# Reading a helical binder against a DUF3969 family protein, one swap at a time

The surface covered here is built mostly from helices on the target. It is a mixed patch: greasy side chains form its middle, and several lysines stand among and around them. The target is a DUF3969 family protein from Pseudomonas, and the binder is a 67-residue minibinder. All structures and binding outcomes below come from computation; none has been measured.

Target sequence: MKMICVPLTLEAMRLLDINDCPDSLLETIHLTDEDYKKLLISGAVETINNTLGKIIDDYEDESINTNEDLIKALAIFKDHLTPENSSIMKKLIHLNTIAIKNHTGLFFFF

Starting binder sequence: SFNEHVVKRAELFLKLVDAAEEKDEEEAKKTLDEMKEYVEENGLEDDEEFTAFVQKGKDILEALQNN

A model of the two together, with the target as the first chain:
Amino acid sequence: MKMICVPLTLEAMRLLDINDCPDSLLETIHLTDEDYKKLLISGAVETINNTLGKIIDDYEDESINTNEDLIKALAIFKDHLTPENSSIMKKLIHLNTIAIKNHTGLFFFF
Amino acid sequence: SFNEHVVKRAELFLKLVDAAEEKDEEEAKKTLDEMKEYVEENGLEDDEEFTAFVQKGKDILEALQNN
């Protein structure tokens, strides 16, 4: 199952980096195949990859974890929100705000 | 701080999107007023991204009213 998560503290982010973070210290969304397709069709992932130099893709782990990149990603998600993808895109925007508030990151486990 | 403003902008955007999806014109108008008040109270009227934020809110409300 594909996942996107945000560590709730800097310590949680450090633990996640060594694959030792308890689930209670993360805010996580699990993507259905439908959610993943809607996210890809939106063009948001492609735009993030091209704009931020990321490799968010099948069978890849990737992160967005600088303040500048998180703010840019937030704008990209908002710009790609449509009625068809609103459910998943709203969840991503929410996670993005949590990452900014906590000075952590968005982590993609695809 | 600037991060707090960016976060609040996104939270108000989501609230407006939720109201529009529910066809709640009254809540959408209230939320747009909150967006305008936030920008004014925090001195953000000269910031291009916050000006665009308020304009996007107006466009969403207009689309809702035309449905």

On the target, the greasy part includes Ile71, Leu74, Ala75, Leu81, Ile93 and Ile100. The lysines are Lys78, Lys90 and Lys101, with Asp79 as a nearby acid. The binder meets this patch mainly with helix 1. Its Phe2, Val6, Val7, Ala10, Phe13 and Leu14 supply nonpolar contacts, while Glu11, Asp18 and Glu21 pair with lysines. Helix 3 adds Lys56, which forms a salt bridge with target Asp79.

Each step tests one swap on the reference, meaning the best design so far. The starting binder is the first reference.

## 1. p.Val7Glu

Val7 sits on binder helix 1, where it packs against target Thr97, Ile100 and Lys101. The swap puts an acid in place of a small greasy side chain. It is predicted to be severely damaging, so the reference keeps Val7. The model finds no trustworthy placement for the variant, which leaves no new contacts to interpret. A likely reason is that a charged group is a poor substitute for a nonpolar one beside Ile100, even with a lysine nearby.

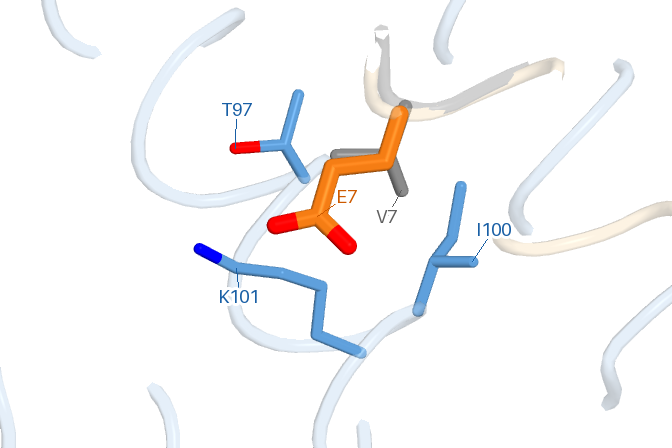
Close-up of p.Val7Glu laid onto the earlier design's pose, with the old side chain gray, the new one orange and target Thr97, Ile100 and Lys101 blue. Throughout, dashed lines are the polar contacts of just the one model drawn; the text follows the consensus of the predictions, so the two can differ.

## 2. p.Lys58Glu

Lys58 is on helix 3 and has no steady contact with the target. The swap reverses its charge. The variant ranks level with the reference, which stays unchanged. Glu58 touches nothing on the target either. Elsewhere, binder Phe13 gains a contact with target Leu81, and Lys56 loses its salt bridge with Asp79. These shifts may offset each other, but the contacts cannot settle that.

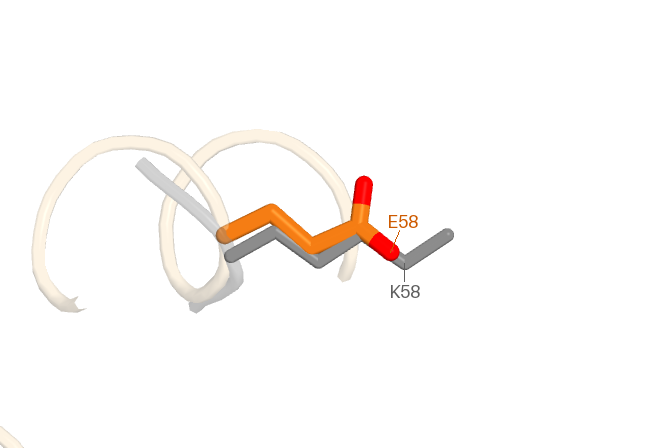
Close-up of p.Lys58Glu, with no target residue close enough to be drawn.

## 3. p.Phe2Tyr

Phe2, near the start of helix 1, packs on target Ile71. Tyrosine keeps the aromatic ring and adds a hydroxyl. The swap is predicted to be tolerated, with no real change in rank, and Phe2 remains in the reference. In this model Tyr2 has no steady target contact, and the Lys56 to Asp79 salt bridge is missing as well. The contacts alone would suggest a loss, so they do not explain the even result.

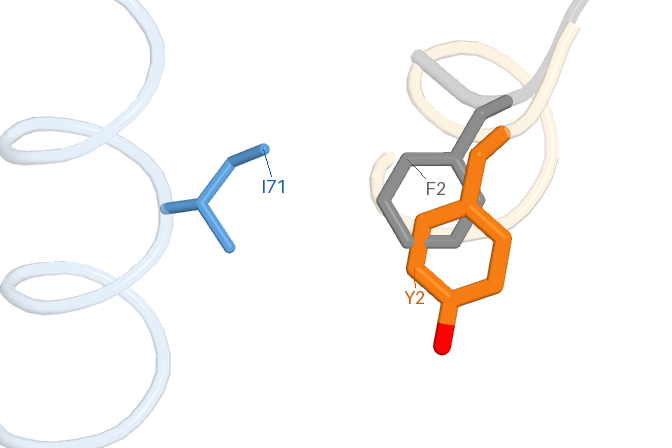
Close-up of p.Phe2Tyr, with target Ile71 drawn.

## 4. p.Met35Leu

Met35 lies on helix 2, away from the interface, and makes no steady contact with the target. The swap trades one greasy side chain for another of similar size. It is computed to be favorable, and Leu35 is carried into the new reference. Leu35 does not touch the target either, and the salt bridge between Lys56 and Asp79 is lost. The benefit is therefore not visible in the contacts; an indirect effect through the binder's own packing is possible but unproven.

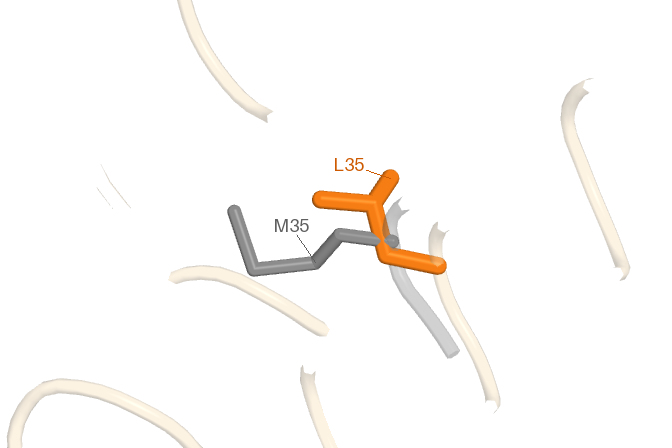
Close-up of p.Met35Leu, with no target residue close enough to be drawn.

## 5. p.Phe2Tyr, now alongside Leu35

The same swap is tried again on the updated reference, where Phe2 still packs on target Ile71. Once more the predicted effect is neutral, and Phe2 stays. This time Tyr2 keeps the contact with Ile71. The shared aromatic ring probably explains why the two residues are interchangeable here.

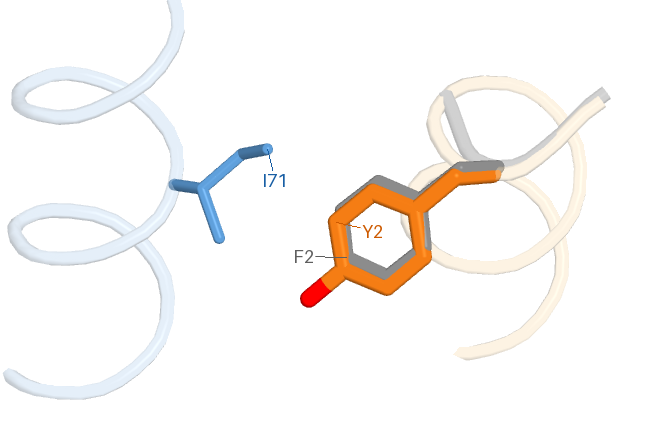
Close-up of p.Phe2Tyr, with target Ile71 drawn.

## 6. p.Leu14Phe

Leu14 is in the middle of helix 1 and packs on target Lys90, Ile93 and His94. The swap keeps the position greasy but makes the side chain larger and aromatic. Binding is predicted to weaken greatly, and Leu14 is retained. No dependable pose emerges for the variant, so its contacts cannot be read. Since greasy character is preserved, the added size is the likelier problem.

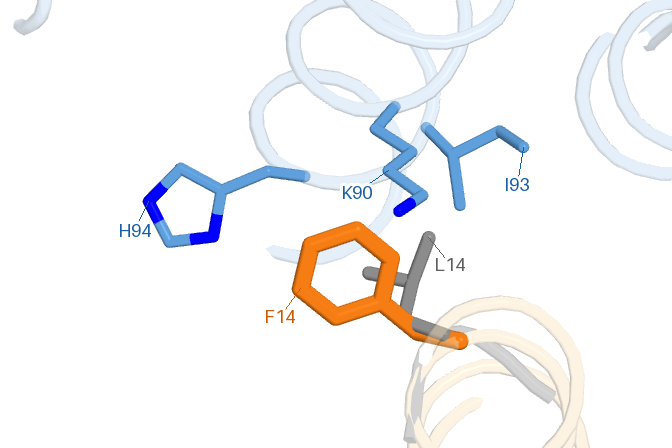
Close-up of p.Leu14Phe, with target Lys90, Ile93 and His94 drawn.

## 7. p.Ala10Val

Ala10 faces the target from helix 1 and packs on Leu74. Valine is also nonpolar but bulkier. The variant ranks far lower than the reference, which keeps Ala10. Val10 holds on to Leu74 and even adds Thr97, yet binder Phe13 loses Ile93 and Leu14 loses His94. The extra bulk probably disturbs these neighbors, costing more than the new contact returns.

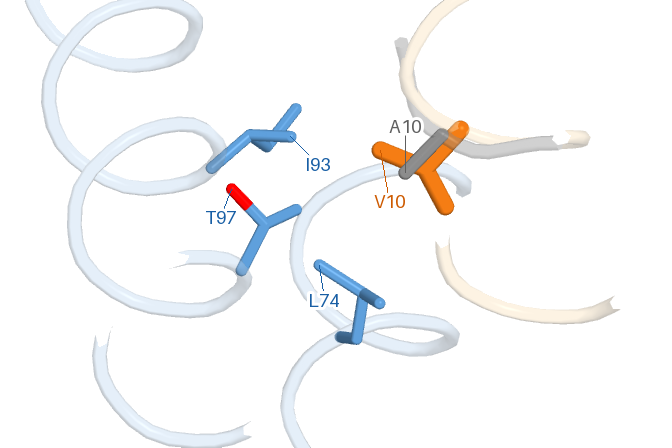
Close-up of p.Ala10Val, with target Leu74, Ile93 and Thr97 drawn.

## 8. p.Phe13Arg

Phe13, on helix 1, packs on target Lys78 and Ile93. The swap replaces a large aromatic side chain with a long, positively charged one. It is predicted to be highly damaging, and Phe13 stays. The binder takes up a different pose, in which Arg13 forms a salt bridge with target Asp79 and hydrogen-bonds to that residue's backbone. This new polar pairing apparently does not repay the loss of the aromatic contact with Ile93.

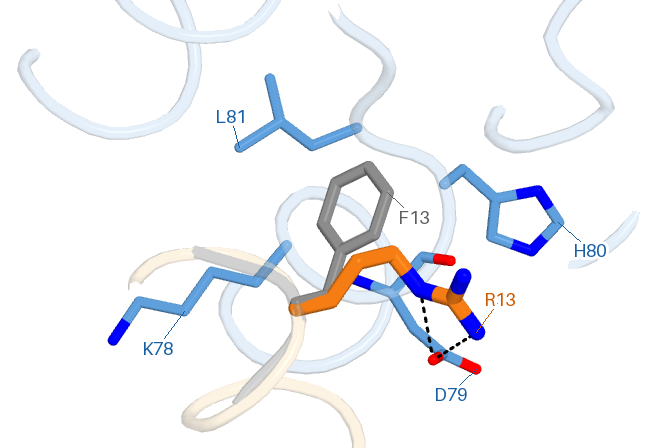
Close-up of p.Phe13Arg, with the old binder laid onto the new pose and target Lys78, Asp79, His80 and Leu81 drawn.

## 9. p.Lys58Glu, now alongside Leu35

The helix 3 charge reversal returns on the reference that carries Leu35. Lys58 still has no steady target contact. Here the swap is predicted to be advantageous, and Glu58 joins Leu35 in the new reference. Glu58 itself touches nothing on the target. Around it, though, binder Glu49 gains a salt bridge with target Lys78 and packs on Ala75, Glu21 packs on Lys90, and the close approach of Arg9 to Lys78, two like charges, disappears. Those changes fit a better rank, but why the swap helps here and not in its first test remains unclear.

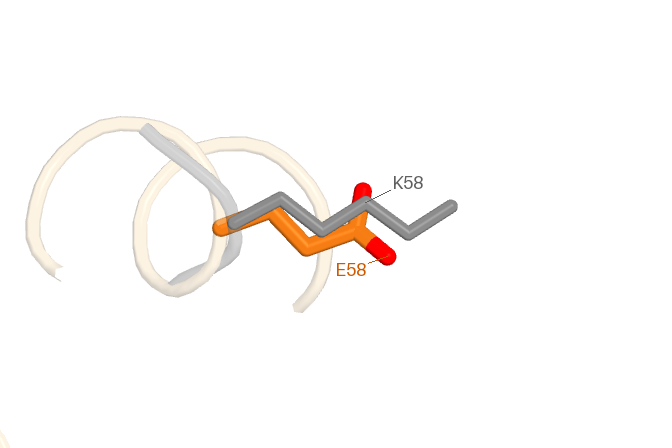
Close-up of p.Lys58Glu, with the old binder laid onto the new pose and no target residue close enough to be drawn.

## 10. p.Phe13Ile

Phe13 again packs on target Lys78 and Ile93. Isoleucine keeps the position greasy but is smaller and has no ring. The computed effect is strongly unfavorable, so Phe13 remains. Ile13 reaches Lys78 but not Ile93. Val6 also loses Ile71, Glu21 and Glu49 lose packing contacts, and Arg9 is back near Lys78. The smaller side chain likely fills this site poorly.

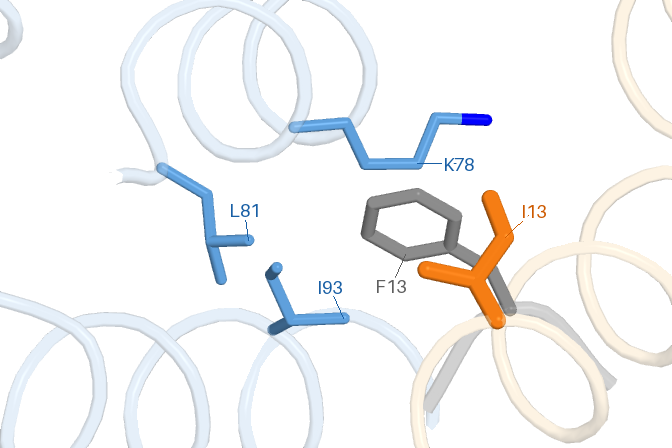
Close-up of p.Phe13Ile, with target Lys78, Leu81 and Ile93 drawn.

## 11. p.Leu14Glu

Leu14 packs on target Lys90, Ile93 and His94. The swap introduces an acid into this greasy contact. Its predicted cost is large, and the reference does not change. The pose shifts, and Glu14 now packs on Lys78 and Leu81 and forms a salt bridge with Lys78. As with arginine at position 13, a new charge pair does not seem to make up for lost nonpolar packing.

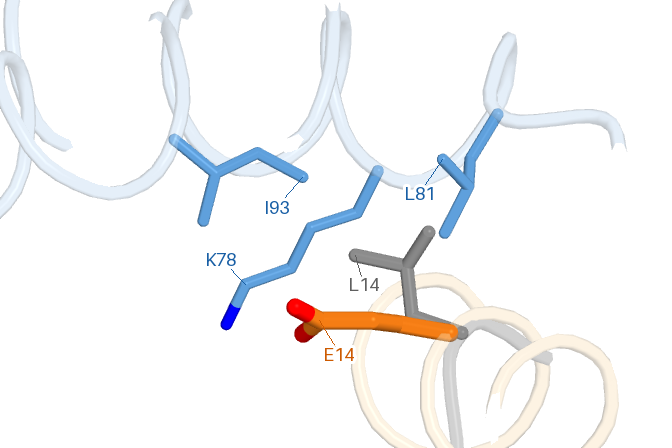
Close-up of p.Leu14Glu, with the old binder laid onto the new pose and target Lys78, Leu81 and Ile93 drawn.

## 12. p.Asn3Gln

Asn3, near the start of helix 1, hydrogen-bonds to target Asn67 and packs on Ile100. Glutamine carries the same amide on a longer side chain. The two rank about equally, and Asn3 is kept. Gln3 retains both contacts and also packs on Asn67. The preserved amide is the plausible reason for the tie.

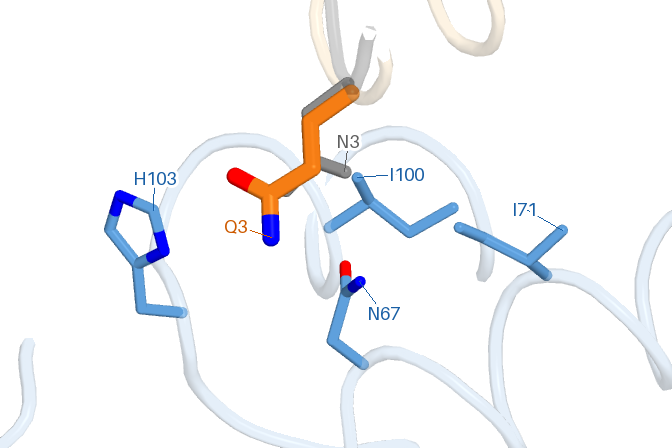
Close-up of p.Asn3Gln, with target Asn67, Ile71, Ile100 and His103 drawn.

## 13. p.Phe2Asn

Phe2 packs on target Ile71. This swap removes the ring and leaves a small polar side chain. It is predicted to weaken binding, and Phe2 stays in the reference. Asn2 has no steady target contact. Glu49 also loses its contacts with Ala75 and Lys78, Glu21 loses its packing on Lys90, and Arg9 again sits near Lys78. A small polar group is probably a poor partner for Ile71, whereas tyrosine, which keeps the ring, is tolerated.

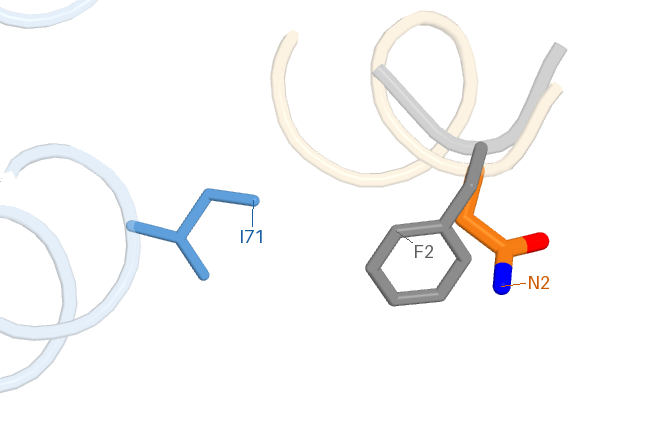
Close-up of p.Phe2Asn, with target Ile71 drawn.

## 14. p.Glu49Phe

Glu49, on helix 3, packs on target Ala75 and forms a salt bridge with Lys78. The swap exchanges its charge for a bulky aromatic ring. The variant falls far below the reference, which retains Glu49. Phe49 packs on Ile71, while binder Val6 loses its own contact with that residue; Lys56 gains Leu81. Losing the charge pair with Lys78 and displacing Val6 may both contribute.

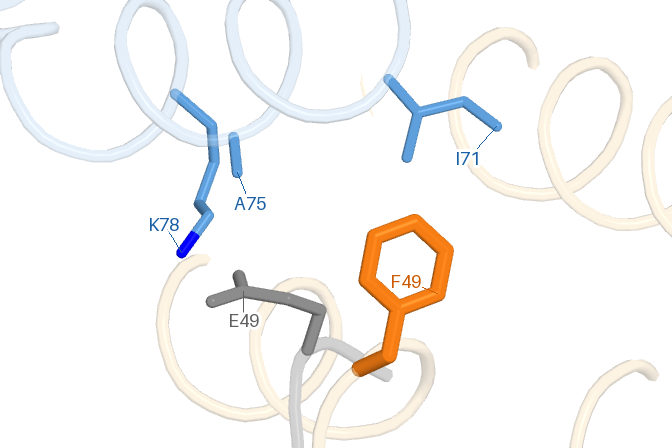
Close-up of p.Glu49Phe, with target Ile71, Ala75 and Lys78 drawn.

## 15. p.Asp18Asn

Asp18, on helix 1, forms a salt bridge with target Lys90. Asparagine is nearly the same size but uncharged. The swap is predicted to be neutral, and Asp18 remains. Asn18 hydrogen-bonds to Lys90, which may be enough to stand in for the charge pair.

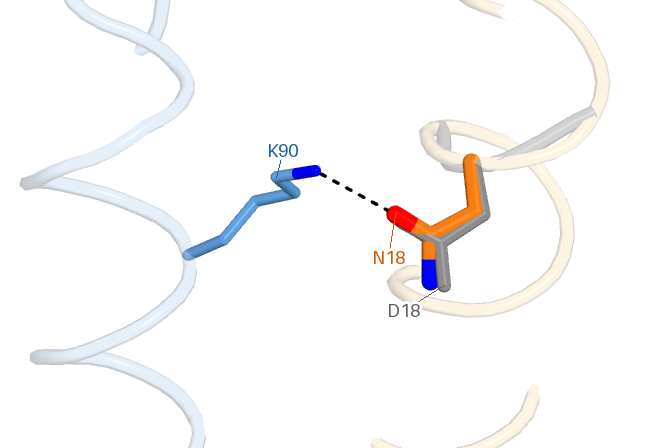
Close-up of p.Asp18Asn, with target Lys90 drawn.

## 16. p.Asn3Asp

Asn3 hydrogen-bonds to target Asn67 and packs on Ile100. Aspartate is similar in size but carries a negative charge. The variant ranks lower, and Asn3 stays. Asp3 keeps both direct contacts, so the loss shows up elsewhere: Glu49 gives up Ala75 and Lys78, Glu21 stops packing on Lys90, and Arg9 nears Lys78, although Phe13 gains Leu81. The added charge is a possible cause, since the neutral glutamine is tolerated.

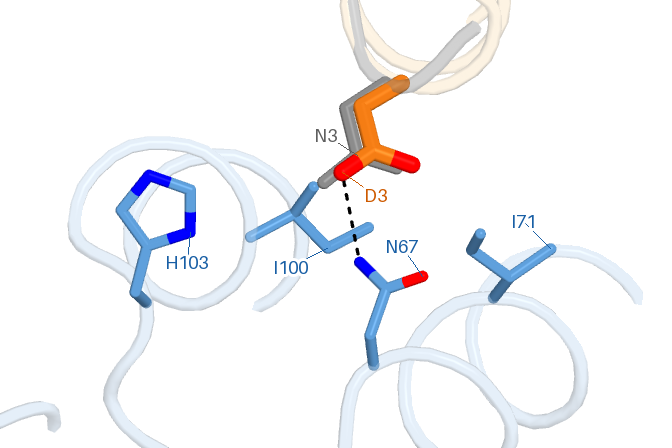
Close-up of p.Asn3Asp, with target Asn67, Ile71, Ile100 and His103 drawn.

## 17. p.Phe53Thr

Phe53, on helix 3, packs on target Leu74, Ala75 and Lys78. The swap leaves a much smaller, partly polar side chain. Its predicted effect is close to nil, and the reference keeps Phe53. Thr53 touches only Lys78. Lys56 gains hydrogen bonds to the backbone of Lys78 and Asp79, while Glu49 comes near the like-charged Asp79 and Glu21 loses its packing on Lys90. The new hydrogen bonds may offset the lost greasy contact.

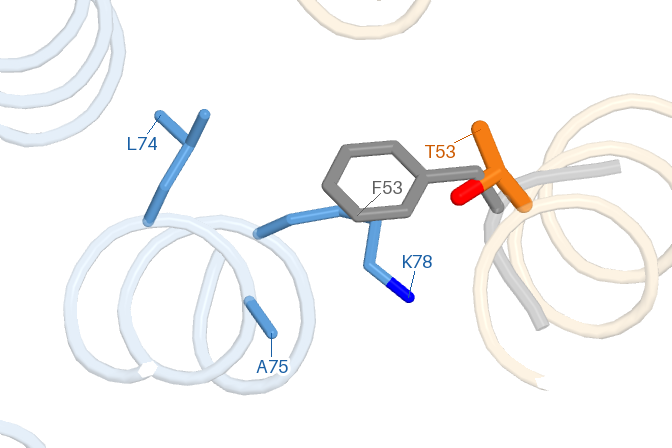
Close-up of p.Phe53Thr, with target Leu74, Ala75 and Lys78 drawn.

## The final design

The best design carries two swaps, p.Met35Leu and p.Lys58Glu, and is predicted to rank far above the starting binder. Neither new residue touches the target.

Final binder sequence: SFNEHVVKRAELFLKLVDAAEEKDEEEAKKTLDELKEYVEENGLEDDEEFTAFVQKGEDILEALQNN

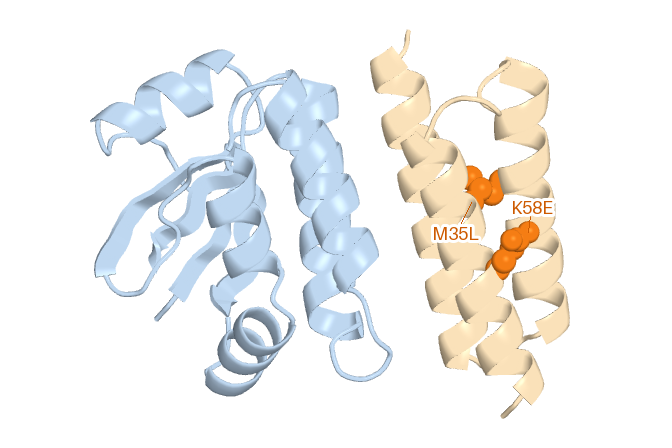
The whole final complex, with the target pale blue, the binder pale orange and the side chains that differ from the start shown as orange spheres.

## What this target wants from a binder

The predictions favor a helix 1 with a close-fitting greasy face. Phe13 is the most demanding aromatic position: neither a smaller greasy residue nor a positive charge replaces it. Leu14 tolerates neither more bulk nor an acid, Ala10 should stay small, and Val7 should not become an acid. At position 2 an aromatic ring suits Ile71, and either phenylalanine or tyrosine serves.

Around this face, polar residues need to match their partners. Position 3 favors a neutral amide near Asn67, and position 18 accepts either an acid or its amide beside Lys90. On helix 3, Glu49 suits Lys78 better than a bulky ring does, while position 53 is more forgiving. Val6, Glu11, Val17, Glu21 and Lys56 also make contacts in the final model, but no swap tests them directly.

Two cautions remain. A new salt bridge does not rescue a lost greasy contact at position 13 or 14. And residues away from the interface can matter: Leu35 is favored without touching the target, and Glu58 is favored only when tested alongside it, for reasons the contacts do not settle.